Q: How can a small helical protein grip a surface that mixes exposed aromatic and aliphatic side chains with many acidic ones? The target is a lipocalin-like domain-containing protein from Flavobacteriaceae.

Target: MKIKKLLPFIFGLIFTTISCSSDDVDLNPNYPSEFINTWLESYEESYGIYRPSDYKIFPESIYRQSYTFMINNECEYLVLSPVDAHYIEKGYWEYIEKDNVINIYNPDKELFKKLKVTSIAAELLQIE

Starting 66-residue minibinder: PEDLENMSDEELLELIAEYLGEDAAERSRSRVEYMVENGLIKEEDARHIYRDFFENMYYAVYVRRQ

Predicted complex (target, then binder):
């Protein structure tokens, strides 16, 4: 038995190992392109109404929710609190069309929030 | 849970107090009452803000800060 005959065997094992490393991506990659934006909650219109960040000059507020949905299932979201400093967290998102739900996960893939989407258009994201 | 969706302001404040403490409940109430009194949100929307506060504080304490 020569080393050359074992080389295909080793190469096959490497491929198997590489395939197993793909377990990091379980998120649904399909979503309407309209979601790709930075959304600010326009609660002056009504609770759960979101507009693009350049839609208007938003009144200054310390409790205005913000979501940025990006390509490759990446997102940023604001964690608002009445007791602690607010902060932006970078995480992941997916859209579940069957349920009209956005799932948001933190950097450790723990669930931050599920958003029930009732409407999506170029300048409107409505969350229930 | 589905129960959060149907909770009143007072039920949500009791839940905040139970899981996050009386100070957190008092600060949540003060903030939401300010927003309603100054016309920033409608009174009928207050429970939605209390729910958001509970969820975000719960996340910060029990999910992220573990």
């Amino acid at each position: 038995m020569k080393i050359k005959k074992l080389l295909p065997f080793i190469f096959g094992l490497i491929f198997t190992t590489i395939s197993c490393s793909s377990d990091d991506v379980d998120l649904n990659p399909n979503y309407p392109s309209e979601f790709i934006n930075t959304w600010l909650e326009s609660y002056e219109e009504s609770y759960g109404i979101y507009r693009p960040s350049d839609y208007k000059i938003f009144p200054e507020s310390i409790y205005r929710q913000s979501y940025t949905f990006m390509i490759n299932n990446e997102c940023e979201y604001l964690v608002l609190s009445p007791v602690d400093a607010h902060y932006i967290e970078k995480g992941y998102w997916e859209y579940i069309e069957k349920d009209n739900v956005i799932n948001i996960y933190n950097p450790d893939k723990e669930l931050f929030k599920k958003l029930k989407v009732t409407s999506i258009a170029a300048e409107l994201l409505q969350i229930e | 849970p589905e129960d959060l969706e149907n909770m009143s302001d007072e039920e949500l404040l009791e839940l905040i107090a139970e899981y996050l403490g009386e100070d957190a409940a008092e600060r949540s109430r003060s903030r939401v009452e300010y927003m309603v009194e100054n016309g920033l949100i409608k009174e009928e929307d207050a429970r939605h803000i209390y729910r958001d506060f509970f969820e975000n504080m719960y996340y910060a304490v029990y999910v992220r800060r573990q």

A: It has to cover the greasy patches while accommodating the polar groups between them, here mainly with its third helix. All structures and outcomes that follow are a model's predictions, plausible but unmeasured.

Q: In the first round, does N56Q leave binding intact?

A: Yes, and it is predicted to improve it. In the third helix, Asn56 hydrogen-bonds to target Lys113 and the backbone of target Leu80. Gln56 keeps only the backbone bond, but its extra methylene seems to let it rest against target Leu80 and Phe112. Lys113 now pairs with binder Asp52. This becomes the working design.

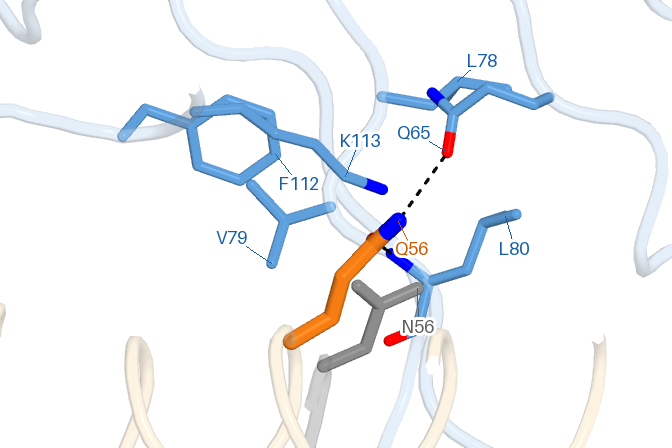
N56Q near target Leu80, Phe112 and Lys113, with the old side chain gray, the new one orange and target residues blue. Only one of the repeated predictions is pictured each time, with dashes for its possible hydrogen bonds; the text follows the consensus of the predictions, so the two can differ.

Q: Does R27A+G39A+D45A cost us anything in binding?

A: Yes, predicted binding falls. In the second helix, Ala27 touches target Pro82 where arginine touched Val83. Ala45 loses aspartate's hydrogen bond to the backbone of target Tyr47 and hardly reaches that residue. Loop position 39 makes no lasting contact either way. The lost bond may matter, but no single change can be blamed.

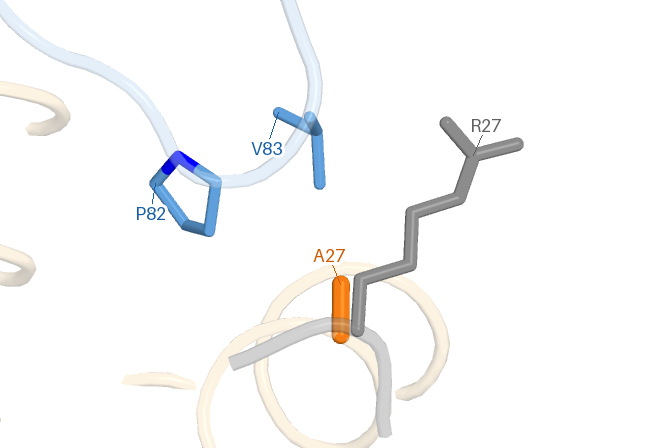
R27A beside target Pro82 and Val83.

Q: Does I49M+Y59I weaken binding?

A: Yes, sharply, in the model, which finds no reliable placement. Binder Ile49 lay against target Tyr47. Binder Tyr59 covered target Val79 and Phe112 while hydrogen-bonding to Glu89 and Asn106, a double role isoleucine cannot fill, though either change could be responsible.

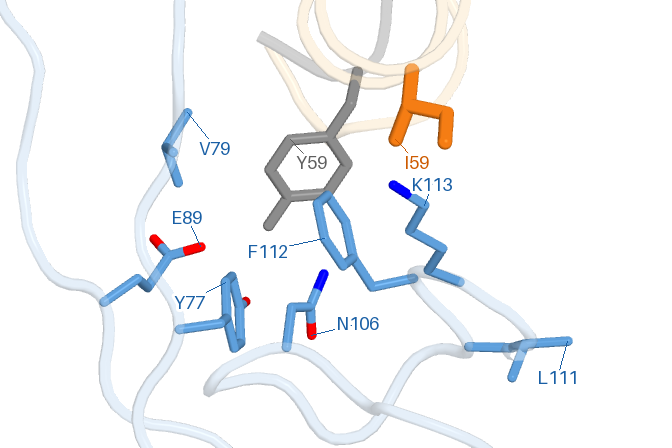
Y59I near target Val79, Glu89, Asn106 and Phe112.

Q: With R51Y+R64Q, is binding tightened or loosened?

A: Greatly loosened, by the look of the prediction, and the binder's position becomes uncertain. Its Arg51 and Arg64 hydrogen-bonded to target Tyr47 and Tyr87, respectively. Removing two positive charges may be costly against so acidic a partner.

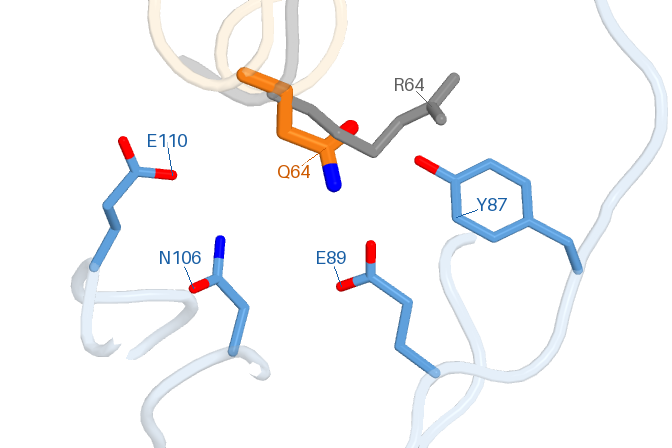
R64Q near target Tyr87 and Glu89, with the variant laid onto the earlier design's pose.

Q: Does E18R+Y62G leave binding intact?

A: No, it is expected to impair it severely, leaving no trustworthy complex. Neither binder residue had a lasting target contact, so contacts don't explain this. Glycine might destabilize the third helix, or the charge reversal might disturb the first.

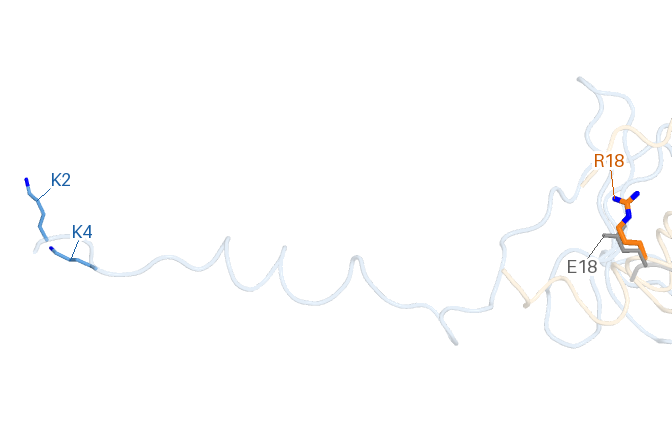
E18R with target Lys2 and Lys4.

Q: Does H48W+Y59F cost us any binding?

A: Yes, a great deal by prediction, and the binder shifts. Trp48 lies against target Tyr47 as histidine did. Phe59 still meets target Phe112 but loses Val79 and, lacking a hydroxyl, the bonds to Glu89 and Asn106. That suggests the hydroxyl matters, although tryptophan's bulk could also contribute.

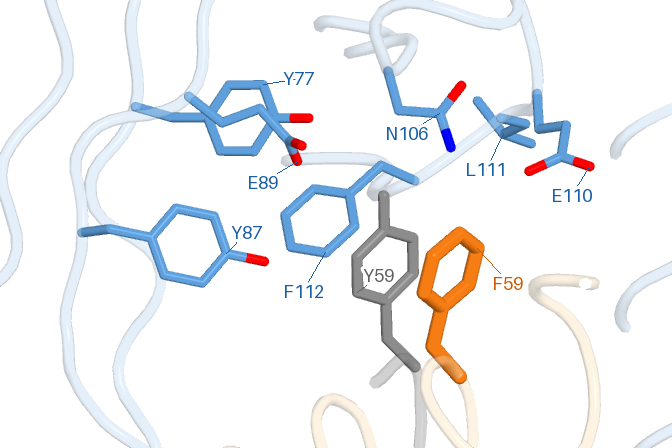
Y59F near target Glu89, Asn106 and Phe112.

Q: Does K42R+E55G weaken binding?

A: Yes, the model says it does. Binder loop position 42 only grazes target Ser46 with either side chain. Gly55 loses glutamate's faint contact with target Lys113, and binder Asp52 loses its salt bridge to that lysine. A more flexible helix is one possible cause.

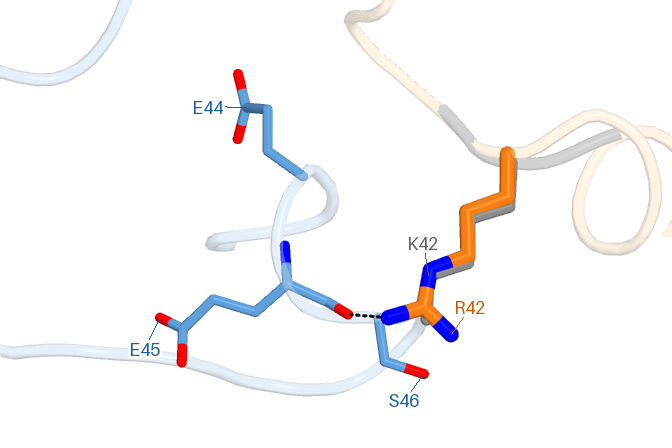
K42R beside target Glu44, Glu45 and Ser46.

Q: With V63R, is binding tightened or loosened?

A: Much looser, as modelled, with no dependable placement. Binder Val63, late in the third helix, sat against target Glu110. Arginine looks a natural partner for that acid, so the contacts offer no clear explanation; perhaps it is too long.

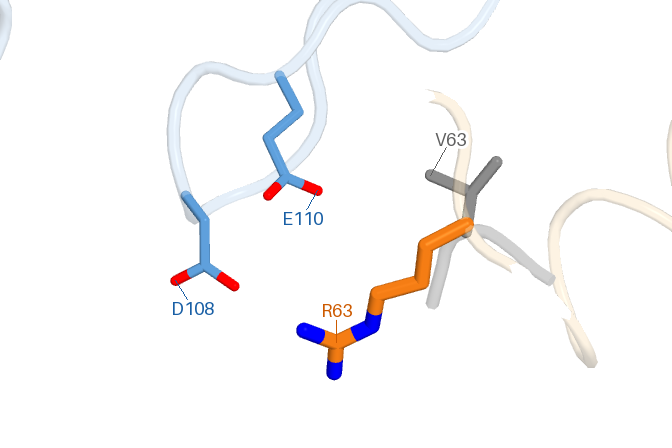
V63R near target Asp108 and Glu110.

Q: Does D45E leave binding intact?

A: No, predicted binding suffers badly. Binder Glu45 retains aspartate's packing and backbone hydrogen bond with target Tyr47, and even adds a bond to target Ser46. The contacts don't account for the drop: an extra hydrogen bond is no guarantee of a better design.

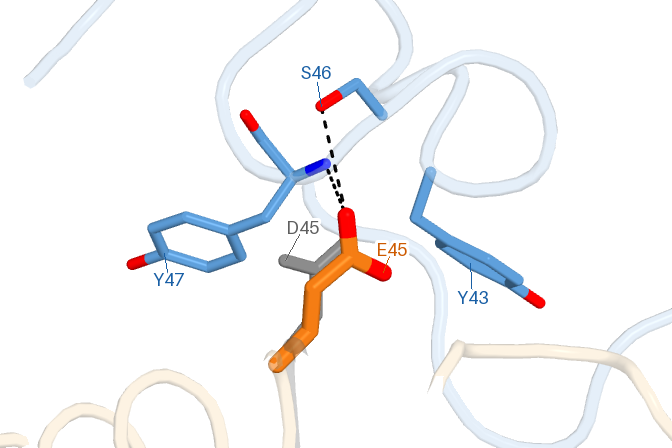
D45E beside target Tyr43, Ser46 and Tyr47.

Q: Does H48N+F53Y+M57F cost us anything?

A: No, it gains binding in the prediction. Asn48 stays against target Tyr47, and Tyr53 keeps target Tyr63 while leaving Pro82. Phe57 spreads over target Leu80, Ser81 and Pro82, where methionine met Pro82 and Val83. A flat ring plausibly suits that stretch, though credit belongs to the set. Binder Glu55 also forms a salt bridge with target Lys113. All three changes join the working design.

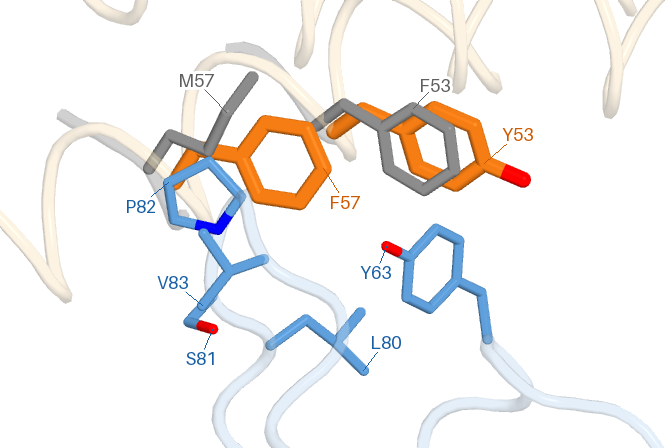
M57F and F53Y near target Tyr63, Leu80, Ser81 and Pro82.

Q: Does Q56N+F57M weaken binding?

A: Yes, computed binding declines. Both binder positions revert to their original residues and contacts, giving up packing on target Leu80, Ser81 and Phe112. This agrees with glutamine's earlier advantage, without isolating phenylalanine's share.

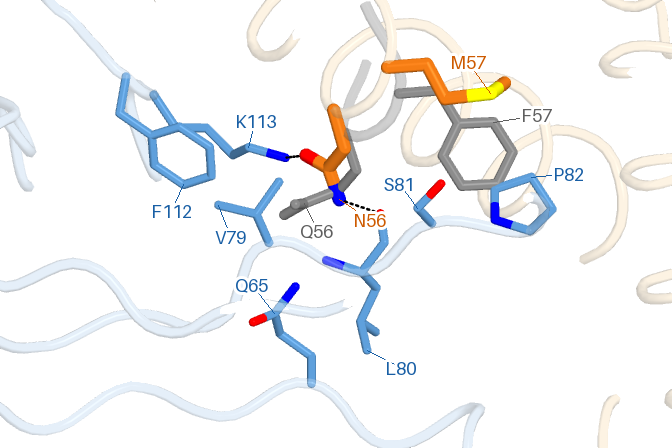
Q56N and F57M near target Leu80, Pro82, Phe112 and Lys113.

Q: With K42S+Q56V, is binding tightened or loosened?

A: Loosened drastically, it appears, as the model cannot settle on a complex. Binder Lys42 merely brushed target Ser46. Valine is the likelier culprit, since its short, branched side chain cannot make Gln56's hydrogen bond to the backbone of target Leu80.

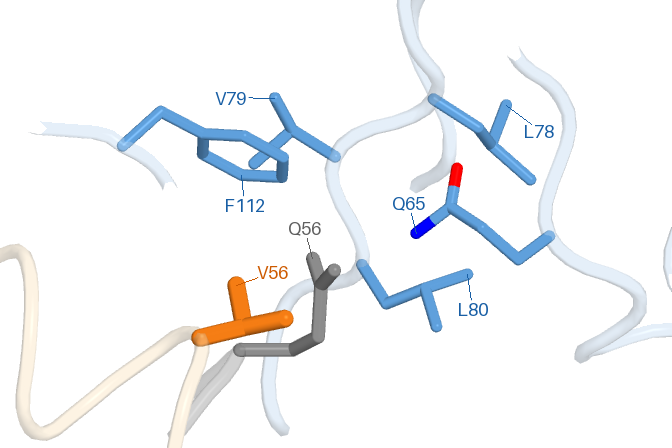
Q56V near target Leu80 and Phe112, with the variant laid onto the earlier design's pose.

Q: Does D45Q+Y59H leave binding intact?

A: No, the predicted damage is heavy, and the docking is uncertain. Glutamine removes the charge from binder Asp45, which bonded to target Tyr47. Histidine is probably too short to reach target Glu89 and Asn106 as binder Tyr59 did. Their effects cannot be separated.

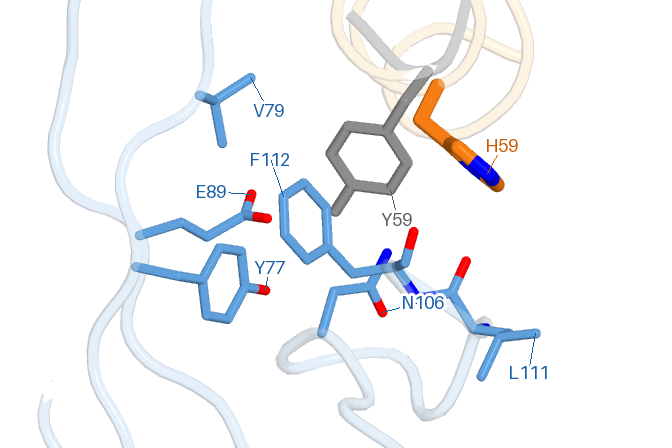
Y59H near target Glu89, Asn106 and Phe112, with the variant laid onto the earlier design's pose.

Q: Does R27L+F57K+Y59G cost us binding?

A: Yes, the expected loss is large, and the binder sits differently. Leu27 touches target Val83, replacing arginine's bond to the Pro82 backbone. Lys57 pairs with target Asp84, and Gly59 has no lasting contact. One salt bridge seems poor compensation for two aromatic rings.

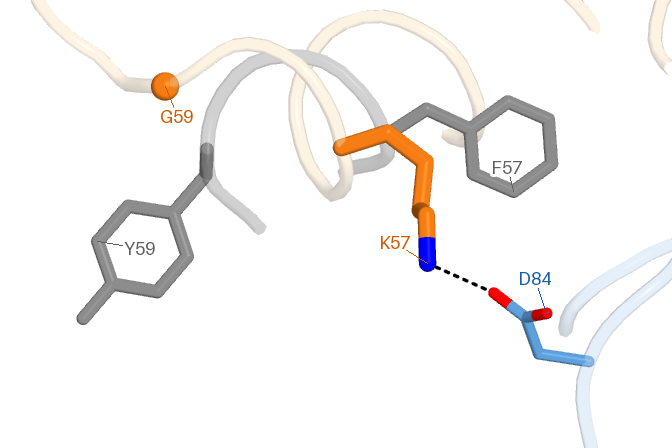
Y59G and F57K with target Asp84, with the old binder laid onto the new pose.

Q: Does E2P+R31D weaken binding?

A: No, it is predicted to strengthen it. Binder position 2 stays clear of the target. In the second helix, Asp31 touches target Ile62 where arginine touched Tyr63. Binder Tyr34 also reaches Ile62, binder Leu40 makes a backbone-to-backbone bond with target Glu44, and binder Arg27 bonds to the backbone of target Ser81. The shorter side chain may let this region settle closer, though proline could contribute. Both changes enter the working design.

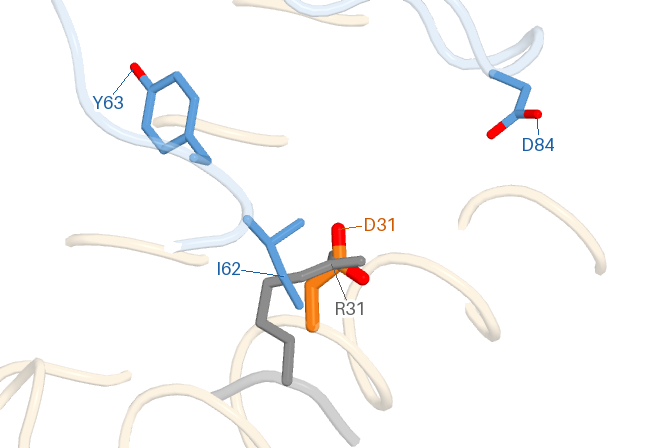
R31D near target Ile62, Tyr63 and Asp84.

Q: With N48P+F57A+V61Y, is binding tightened or loosened?

A: Far looser, by the model's account. Pro48 still touches target Tyr47 but probably strains the third helix. Ala57 keeps target Pro82 while losing Leu80 and Ser81, and Tyr61 loses valine's contact with Pro82. The binder's new contacts with target Ile62 and Glu44 through Tyr34 and Leu40 also vanish.

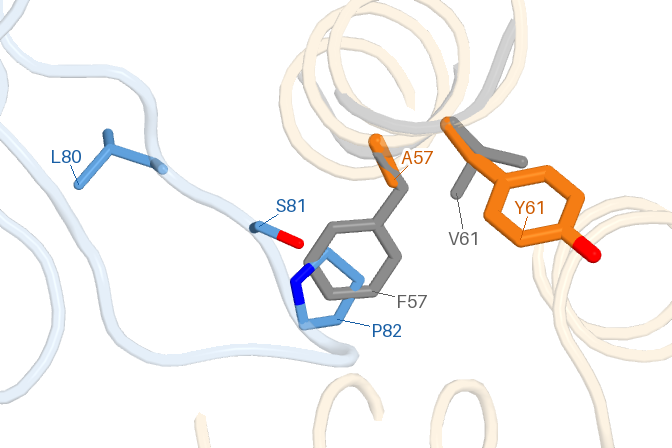
F57A and V61Y beside target Leu80, Ser81 and Pro82.

Q: Which design comes out best overall?

A: The one carrying E2P+R31D+H48N+F53Y+N56Q+M57F. It is predicted to bind far better than the start, with a confidently modelled interface.

Its sequence: PPDLENMSDEELLELIAEYLGEDAAERSRSDVEYMVENGLIKEEDARNIYRDYFEQFYYAVYVRRQ

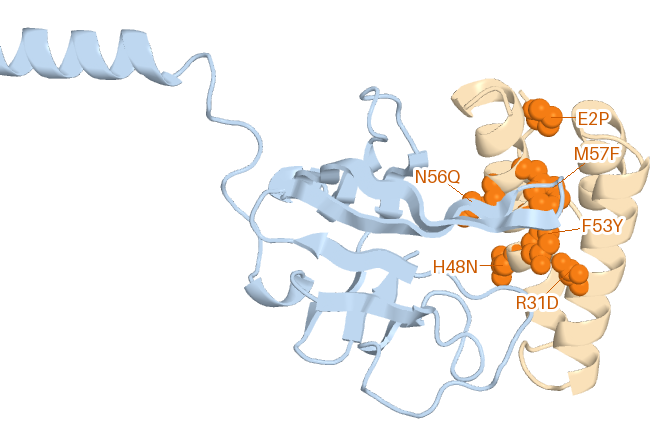
The final complex, with the target pale blue, the binder pale orange and side chains that differ from the start as orange spheres.

Q: What does this target want from a binder?

A: The predictions favor a helix whose side chains combine packing with hydrogen bonding. Binder Gln56 bonds to the backbone of target Leu78 and Leu80 while lying against Phe112, and binder Tyr59 links target Val79 and Phe112 to Glu89 and Asn106. Aromatic rings at binder positions 53 and 57 cover target Tyr63 and the stretch from Leu80 to Pro82.

Around this core, they favor binder Asp45, Asn48 and Ile49 against target Tyr47, binder Asp52 and Glu55 facing target Lys113, and a short side chain at binder position 31 beside target Ile62. Binder Val63 and Arg64 meet the acidic patch around target Glu110.

They disfavor glutamate at binder position 45, arginine at 63 and a shorter residue at 56. Replacing binder Tyr59 or putting glycine or proline into the third helix also looks risky, though that evidence comes only from combined changes.